# Side-chain recognition between a minibinder and a YCII-related protein

The target is a bacterial YCII-related domain-containing protein.

Target sequence: MITYLTKNHNPYFLYFIVPFIFFLNGAVHGQNSSFDKGLANELGADQYGMKKYVMALLYAGENQNLSQEEKVRLQKEHLKNIQKLATEGKLVLAGPFMDDKALRGIYIFDVPTIEEAEALTATDPAIQARSLKMELKPWYGSAALLRVNKVHEKIAQKQP

Starting binder sequence: GLTEYEEDLIKLAEKYLEIGGEFNPKIKELYEELEEALDNDDDEKIVEIAKYGFDKYSPLVIQ

Predicted structure:
């Protein structure tokens, strides 16, 4: 009996169906004029438009004995440090949480390793004085974040 | 006049209270008090409000 020779027909049937399905899906998605292969390659995007970053979770630091004058100075130096890292392309997104909780905000660094992100944060005077601290996590996000600084310059009337 | 520290403090606190007021009515009230003190050139009240606002609501800055 040749019932298992439908295995041969099934494999060829699946083979033909699979390429046909991929062709139809590819043709439909390939007609999407929104995909920009050159931009995807420029930004190092994977097939999902994503790349690896390091996210920093920022917390109030352990040094609770800083005077207010020292805290103001450290905040100024911290803001200067963020600006420097953003200009260098190392910091691609920063934002504070606006609630009154221990977790104060996030950074996203365009560096491949936790160790490189640690090196960047070690230059921040607020980290050095323990006025704030960071938890660093490998993070998977849109490669489009690499355009945030350039676009932000065009839409911000005032510097922070 | 105001010291460099007090000027820096006021700038930071005003920004933080303005932004925070979008999220919290108590912060909005404090921001309005700061703006009124600024309009009146009441330096002692300006510094008092700015010190409180900075200590309470000093967030990291969005780039």
């Amino acid at each position: 009996m040749i019932t298992y020779l439908t295995k041969n027909h099934n494999p060829y049937f699946l083979y033909f169906i699979v390429p046909f399905i991929f062709f139809l899906n590819g043709a439909v998605h390939g007609q999407n004029s929104s995909f920009d292969k050159g931009l995807a390659n420029e930004l190092g995007a994977d097939q999902y438009g994503m790349k690896k970053y390091v996210m920093a979770l920022l917390y109030a630091g352990e040094n609770q004995n800083l005077s207010q004058e020292e805290k103001v100075r450290l905040q100024k130096e911290h803001l200067k440090n963020i600006q420097k890292l953003a200009t260098e392309g190392k910091l691609v997104l920063a934002g504070p949480f606006m609630d009154d909780k221990a977790l104060r905000g996030i950074y996203i660094f365009d560096v491949p390793t936790i160790e490189e992100a640690e090196a960047l944060t070690a230059t921040d005077p607020a980290i050095q004085a323990r006025s704030l601290k960071m938890e660093l996590k490998p993070w998977y996000g849109s490669a489009a974040l690499l355009r945030v600084n350039k676009v932000h310059e065009k839409i911000a009337q005032k510097q922070p | 006049g105001l010291t460099e520290y007090e000027e820096d403090l006021i700038k930071l606190a005003e920004k933080y209270l303005e932004i925070g007021g979008e999220f919290n009515p108590k912060i909005k009230e404090l921001y309005e008090e700061l703006e009124e003190a600024l309009d009146n050139d009441d330096d002692e009240k300006i510094v008092e409000i700015a010190k409180y606002g900075f200590d309470k609501y000093s967030p990291l800055v969005i780039q």

All structures and shifts in binding described here are computed predictions, untested by experiment.

## The helical face and position 60

The first mutant, Y5E, replaces a binder tyrosine that hydrogen-bonds to target Gln68 and rests against Glu69 and Val72. It ranks lower than the starting design, which remains the template, the best design so far and the basis for each new mutant. No reliable binding geometry emerges, but glutamate plausibly sacrifices ring packing and repels target Glu69.

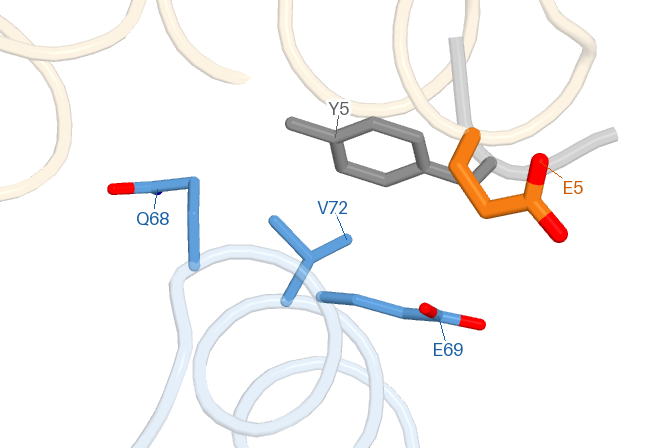
Y5E, with the old side chain gray, the new one orange, and target Gln68, Glu69 and Val72 blue. Dashes in these pictures mark polar contacts in a single prediction; the text goes by what most predictions agree on, which may be fewer bonds.

L12M+L60H changes leucines that touch target Gln75 and Pro96, respectively. Computed binding is essentially unchanged, and the template stays. Met12 additionally reaches target Lys76, while His60 hydrogen-bonds to target Gln75 and, through its backbone, to His78 and Tyr107. The cost of shielding a polar ring from water may offset these gains.

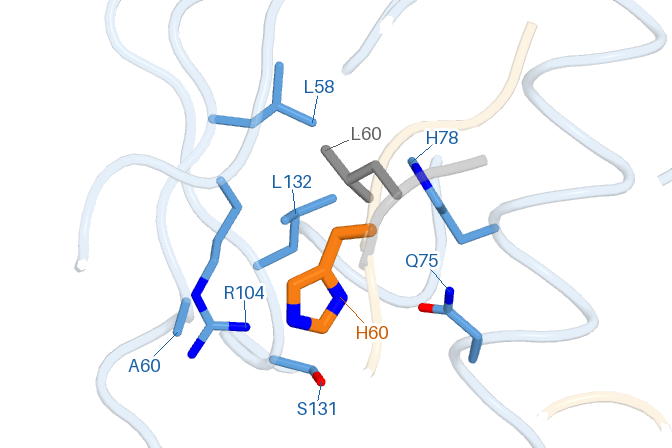
L60H amid target Gln75, His78, Arg104 and Leu132.

F54Y adds a hydroxyl to a ring lying against target Lys71, Val72 and Gln75. The substitution is predicted to be harmless but offers no gain and is not kept. Tyr54 touches target Gln68 and Val72, suggesting that either aromatic ring can cover this helix.

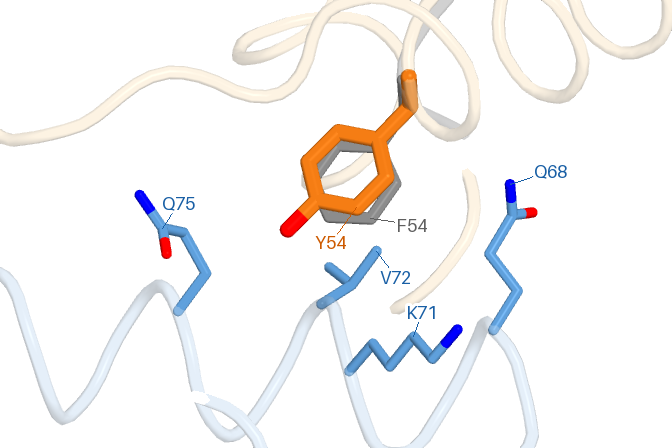
F54Y beside target Gln68, Lys71, Val72 and Gln75.

D8L+F23I+L60N+V61L alters a salt bridge to target Lys76 and nonpolar contacts with target Met98, Pro96 and Leu79, in that order. Predicted affinity decreases. The complex cannot be modelled with confidence, and although losing the charge pair or Leu60 could matter, no single substitution can be blamed.

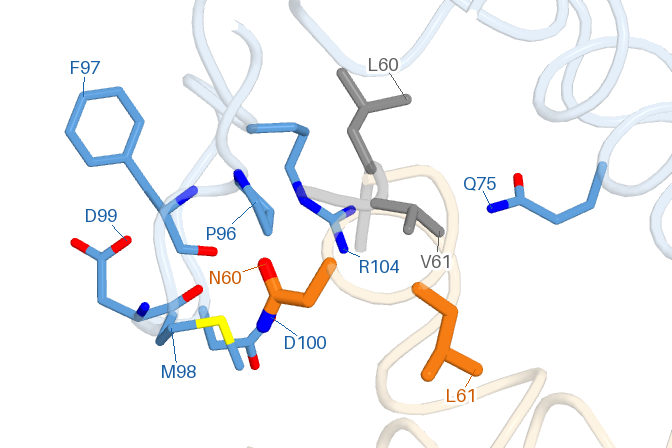
L60N and V61L, overlaid on the template's pose, near target Gln75, Pro96 and Met98.

In L12Q+K15R+I46A+D55N, the original Leu12 touches target Gln75, Lys15 touches target Pro160, and Asp55 hydrogen-bonds to target Gln68, while Ile46 has no lasting target contact. The mutant ranks level with the template and is set aside. Those partners are retained, and Gln12 adds a hydrogen bond to the backbone of target Val72, so the replacements appear to do comparable work.

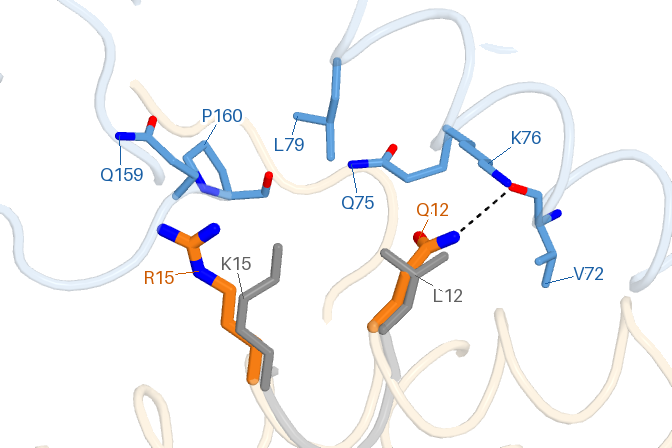
L12Q and K15R with target Val72, Gln75 and Pro160.

## The binder's tail and the surface around target Pro96

S58Q+Q63F replaces Ser58, whose backbone hydrogen-bonds to target Arg104, and the terminal Gln63, which hydrogen-bonds to target Val92, Ala94, Asn149 and His152. This mutant is expected to be a stronger binder and becomes the template. Gln58 only grazes target Ala60 and Arg104, whereas Phe63 lies against target Leu91 and Ala94. Binder Tyr16, Tyr57 and Leu60 also gain contacts. Nonpolar burial may outweigh hydrogen bonds for which water competes, although the two substitutions are not separated here.

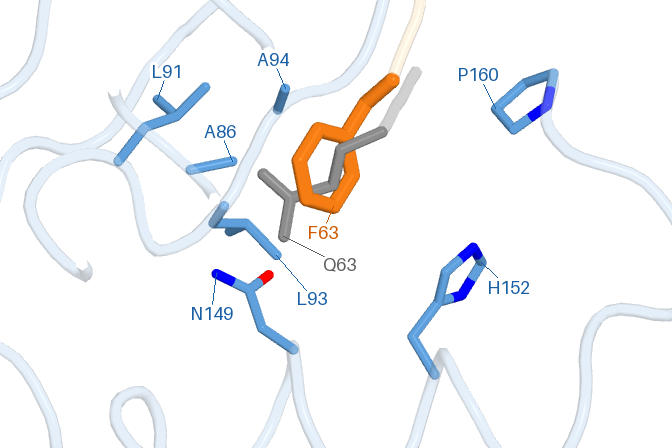
Q63F among target Leu91, Ala94, Asn149 and His152.

K15W puts an indole in place of the helix 1 lysine that touches target Pro160. Computed binding goes up sharply, and the substitution is carried forward. Trp15 contacts both Pro96 and Pro160 of the target, and binder Leu60 trades target Ala60 for Leu58. Proline rings stack well on aromatic faces, so a broad side chain spanning them is a likely source of the gain.

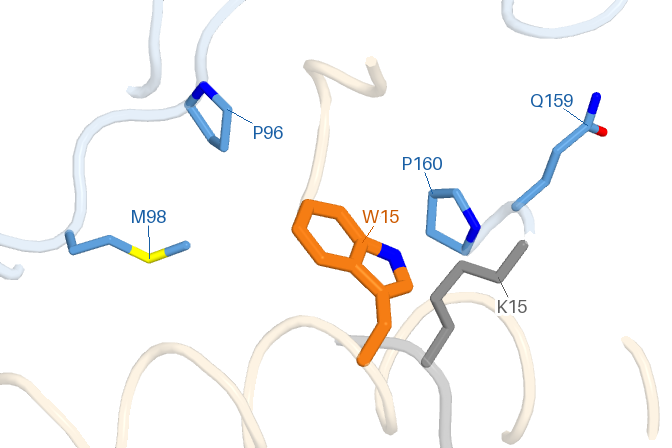
K15W with target Pro96, Met98 and Pro160.

L60V shortens a leucine now nestled among target Leu58, Tyr59, Arg104 and Leu132. The mutant ranks lower. Val60 keeps the backbone hydrogen bonds to target His78 and Tyr107 but exchanges Tyr59 for Gln75, and binder Tyr16 loses its hydrogen bond to target Arg104. The shorter, beta-branched side chain probably fills this site less well.

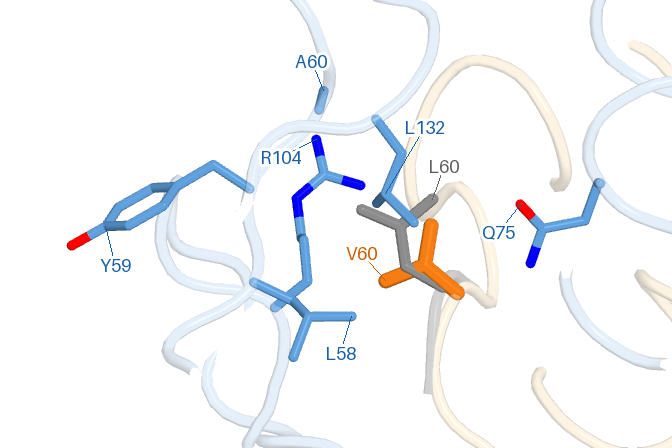
L60V among target Leu58, Tyr59, Arg104 and Leu132.

G20A+F63Q changes a glycine that skims target Met98 and reverts Phe63, which in this template touches target Pro96 and Pro160. Predicted affinity decreases greatly. Ala20 remains peripheral, Gln63 hydrogen-bonds to target Asn149, and binder Trp15 loses target Pro96. This fits a preference for an aromatic terminus, though the added methyl at position 20 may contribute.

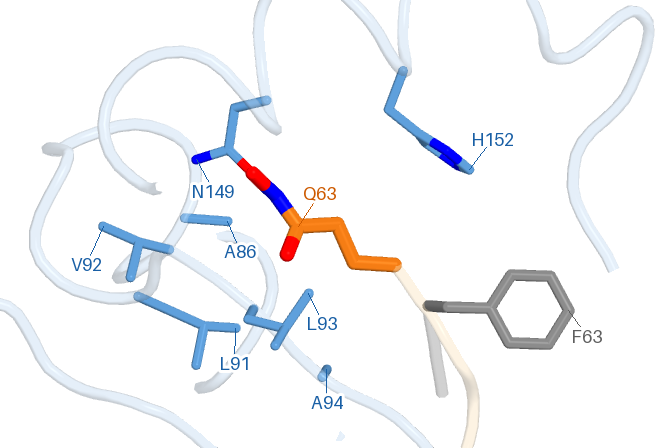
F63Q near target Leu91, Ala94 and Asn149.

## Nonpolar contacts of binder helices 1 and 3

Y5A+L60D removes the ring lying on target Gln68, Glu69 and Val72, along with the leucine beside target Leu58 and Leu132. The pair is predicted to be very harmful, and the binder's placement becomes uncertain. Both lost aromatic packing and a carboxylate in a largely nonpolar site are plausible causes.

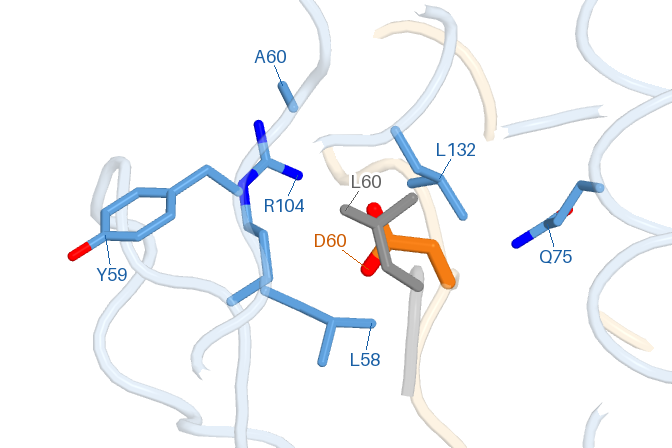
L60D with target Leu58, Tyr59, Arg104 and Leu132.

P59L+V61I replaces a proline whose backbone hydrogen-bonds to target Gln75 and a valine seated on the target's strands, among Leu58, Ala94, Pro96 and Tyr107. Computed binding goes down steeply. Leu59 hardly reaches target Gln75, and Ile61 meets target Leu79 instead of the strands. Isoleucine may be too large for that seat, or losing proline may redirect the tail.

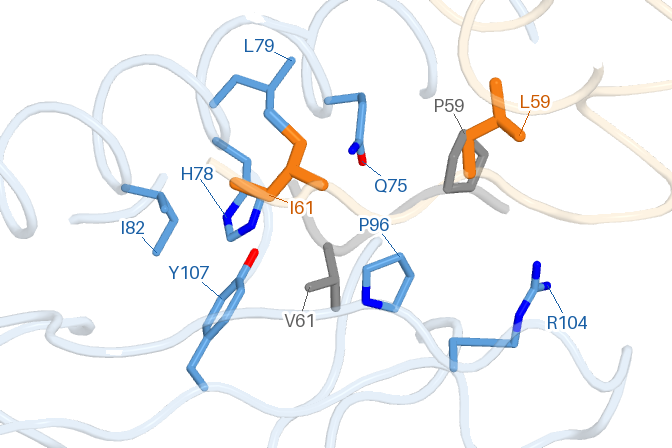
P59L and V61I near target Gln75, Leu79, Pro96 and Tyr107.

Y5N+W15E+F54M+L60N changes Tyr5 and Phe54 on the target's helix, Trp15 on its prolines, and Leu60 beside its Leu58 and Leu132. The mutant ranks far lower and yields no dependable model of the complex. Stripping so much nonpolar surface is the likely cause, but the individual effects are unresolved.

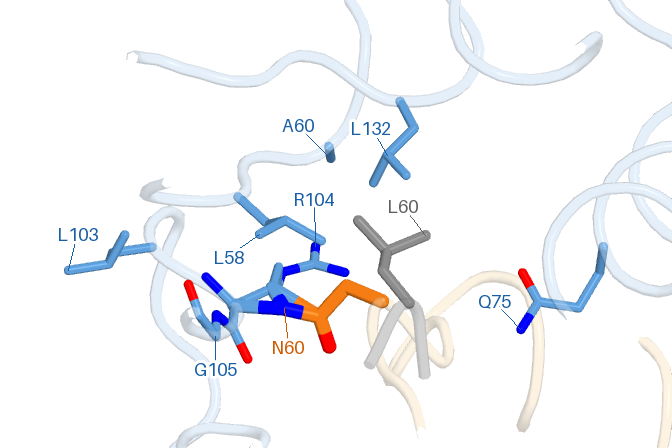
L60N with target Leu58, Gln75, Arg104 and Leu132.

I19L moves a branch point in a side chain touching target Met98. The result is expected to be a weaker binder. Leu19 keeps that contact, but binder Trp15 loses target Pro96, and binder Tyr16 loses target Met98 and Arg104. Isoleucine's shape may therefore help position its aromatic neighbors.

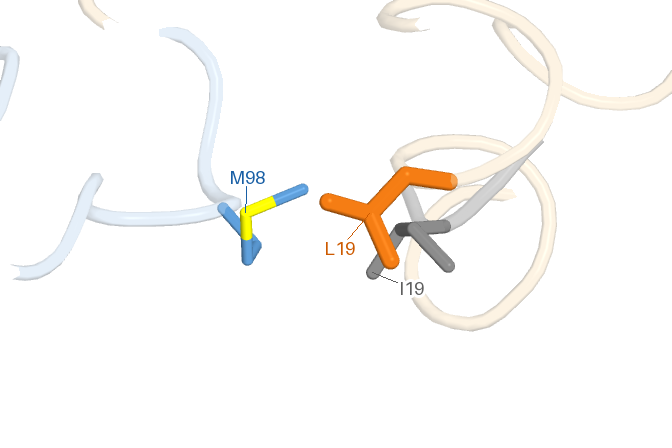
I19L beside target Met98.

W15Y+P59H exchanges the indole on target Pro96 and Pro160 for a smaller ring and replaces the proline bonded to target Gln75. Predicted affinity decreases markedly. The binder shifts, with His59 hydrogen-bonding to target Asp100 and Tyr15 retaining only target Pro160. Binder Tyr16 also loses target Phe97 and Met98, and the new contacts apparently fail to compensate.

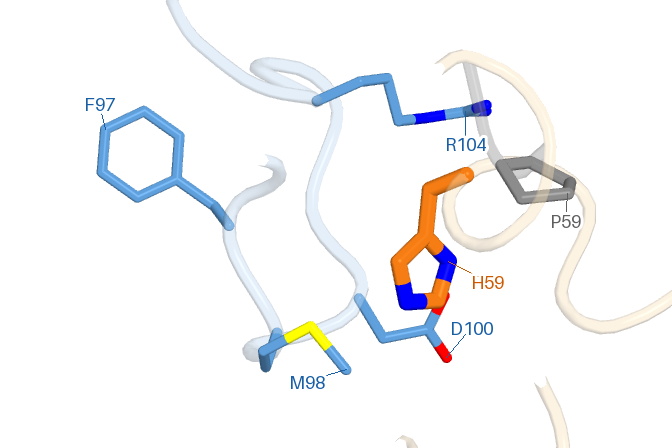
P59H near target Phe97, Met98, Asp100 and Arg104.

Y5D changes only the tyrosine that hydrogen-bonds to target Gln68 and covers Glu69 and Val72. It is predicted to be strongly harmful. Asp5 scarcely reaches target Val72, and binder Glu4 loses its salt bridge to target Lys76. As with Y5E, an acid seems unable to replace the ring beside a negatively charged target residue.

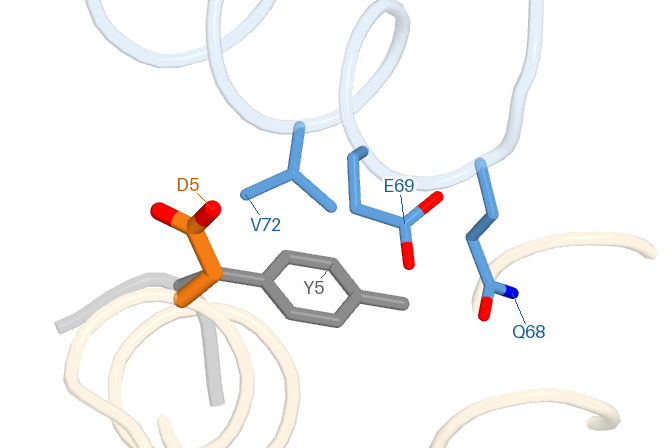
Y5D with target Gln68, Glu69 and Val72.

## The target's Asp100 loop and Lys76 edge

W15M+P59G+L60Y+I62M alters Trp15 on the target's prolines, Pro59 at its Gln75, Leu60 beside its Leu58 and Leu132, and Ile62, which touches its Leu79 and Pro160 and forms a backbone hydrogen bond to its Tyr107. The mutant ranks higher and becomes the template.

The binder settles differently. Gly59 forms a backbone-to-backbone hydrogen bond with target Asp100, and Tyr60 lies on target Met98 and Asp100. Met62 meets target Gln75 and Arg104, Met15 keeps target Pro160, and binder Phe63 occupies the strand surface formerly covered by binder Val61. Glycine's flexibility may permit this rearrangement, but the gain belongs to the substitutions as a set.

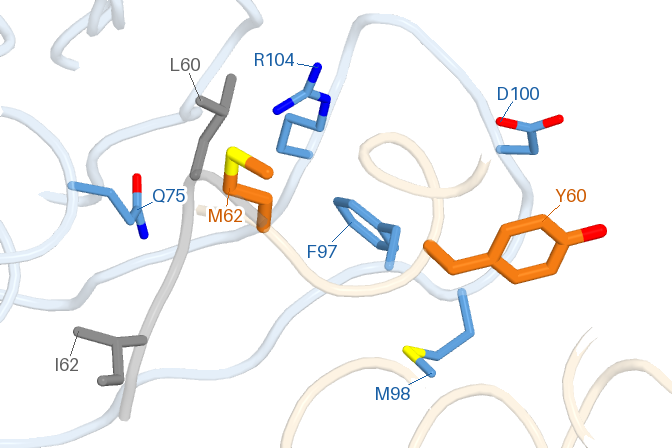
L60Y and I62M near target Gln75, Met98, Asp100 and Arg104, with the earlier binder overlaid on the mutant's pose.

D8Q neutralizes the aspartate that forms a salt bridge with target Lys76. Computed binding goes down substantially. Gln8 still touches the lysine but cannot pair with its charge, and binder Gly59 loses its hydrogen bond to target Asp100. The negative charge thus appears to matter more than contact alone.

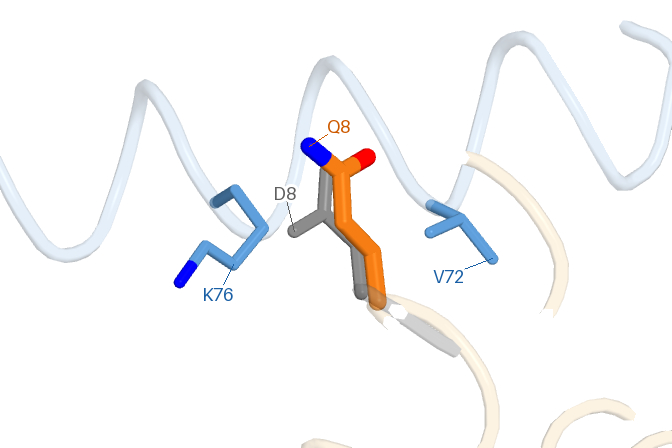
D8Q beside target Val72 and Lys76.

Y5L+D8E+M62F+F63Q changes Tyr5 and Asp8 on the target's helix, Met62 at its Gln75 and Arg104, and Phe63 on its strands. This mutant is expected to be a much weaker binder. With no trustworthy arrangement to inspect, contacts cannot explain the result, although losing the rings at positions 5 and 63 echoes earlier declines.

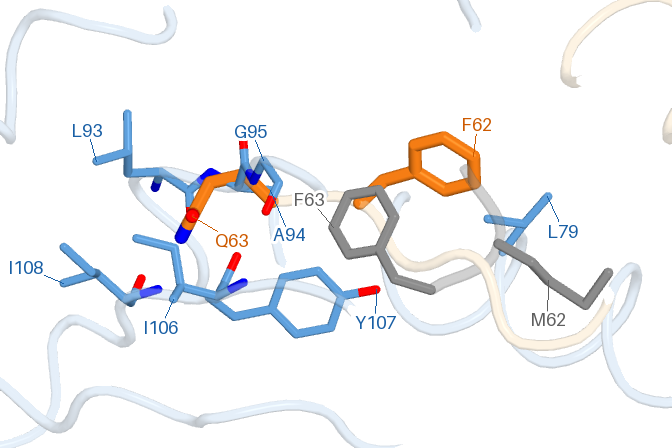
M62F and F63Q, overlaid on the template's pose, near target Leu79, Ala94 and Tyr107.

Y60E replaces the ring resting on target Met98 and Asp100 with an acid. Predicted affinity decreases, so the template stands. Glu60 sits close to the like-charged target Asp100, while binder Gln58 and Gly59 lose their hydrogen bonds to the target. Repulsion probably loosens this stretch of the tail.

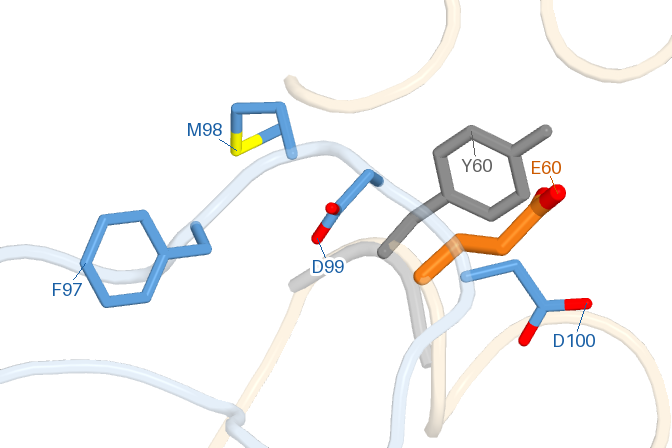
Y60E with target Met98, Asp99 and Asp100.

## The interface as a whole

The best design carries K15M+S58Q+P59G+L60Y+I62M+Q63F. It ranks far higher than the start, and its interface is modelled with confidence.

Final binder sequence: GLTEYEEDLIKLAEMYLEIGGEFNPKIKELYEELEEALDNDDDEKIVEIAKYGFDKYQGYVMF

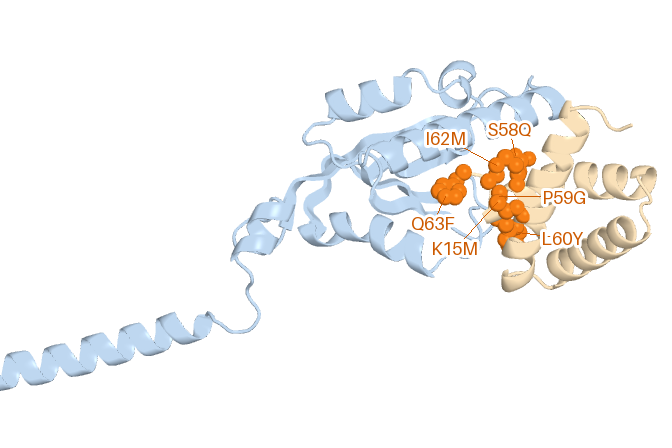
The final complex, with the target pale blue, the binder pale orange, and side chains that differ from the start as orange spheres.

Along the target's helix, the predictions favor tyrosine at binder position 5, aspartate at 8 opposite target Lys76, and either phenylalanine or tyrosine at 54. Binder positions 12 and 55 tolerate some variation, while isoleucine is preferred to leucine at 19.

On the target's strands and adjoining loop, they favor a largely hydrophobic binder tail ending in Phe63, with details that depend on its arrangement. One arrangement seats binder Leu60 and Val61 on the strands and benefits from Trp15 across the target's prolines. The higher-ranking one combines binder Met15, Gly59, Tyr60 and Met62, with Phe63 on the strands, and is best treated as a unit. The predictions argue against acids at binder positions 5 and 60, against neutralizing Asp8 and, less directly, against returning the terminal ring to glutamine.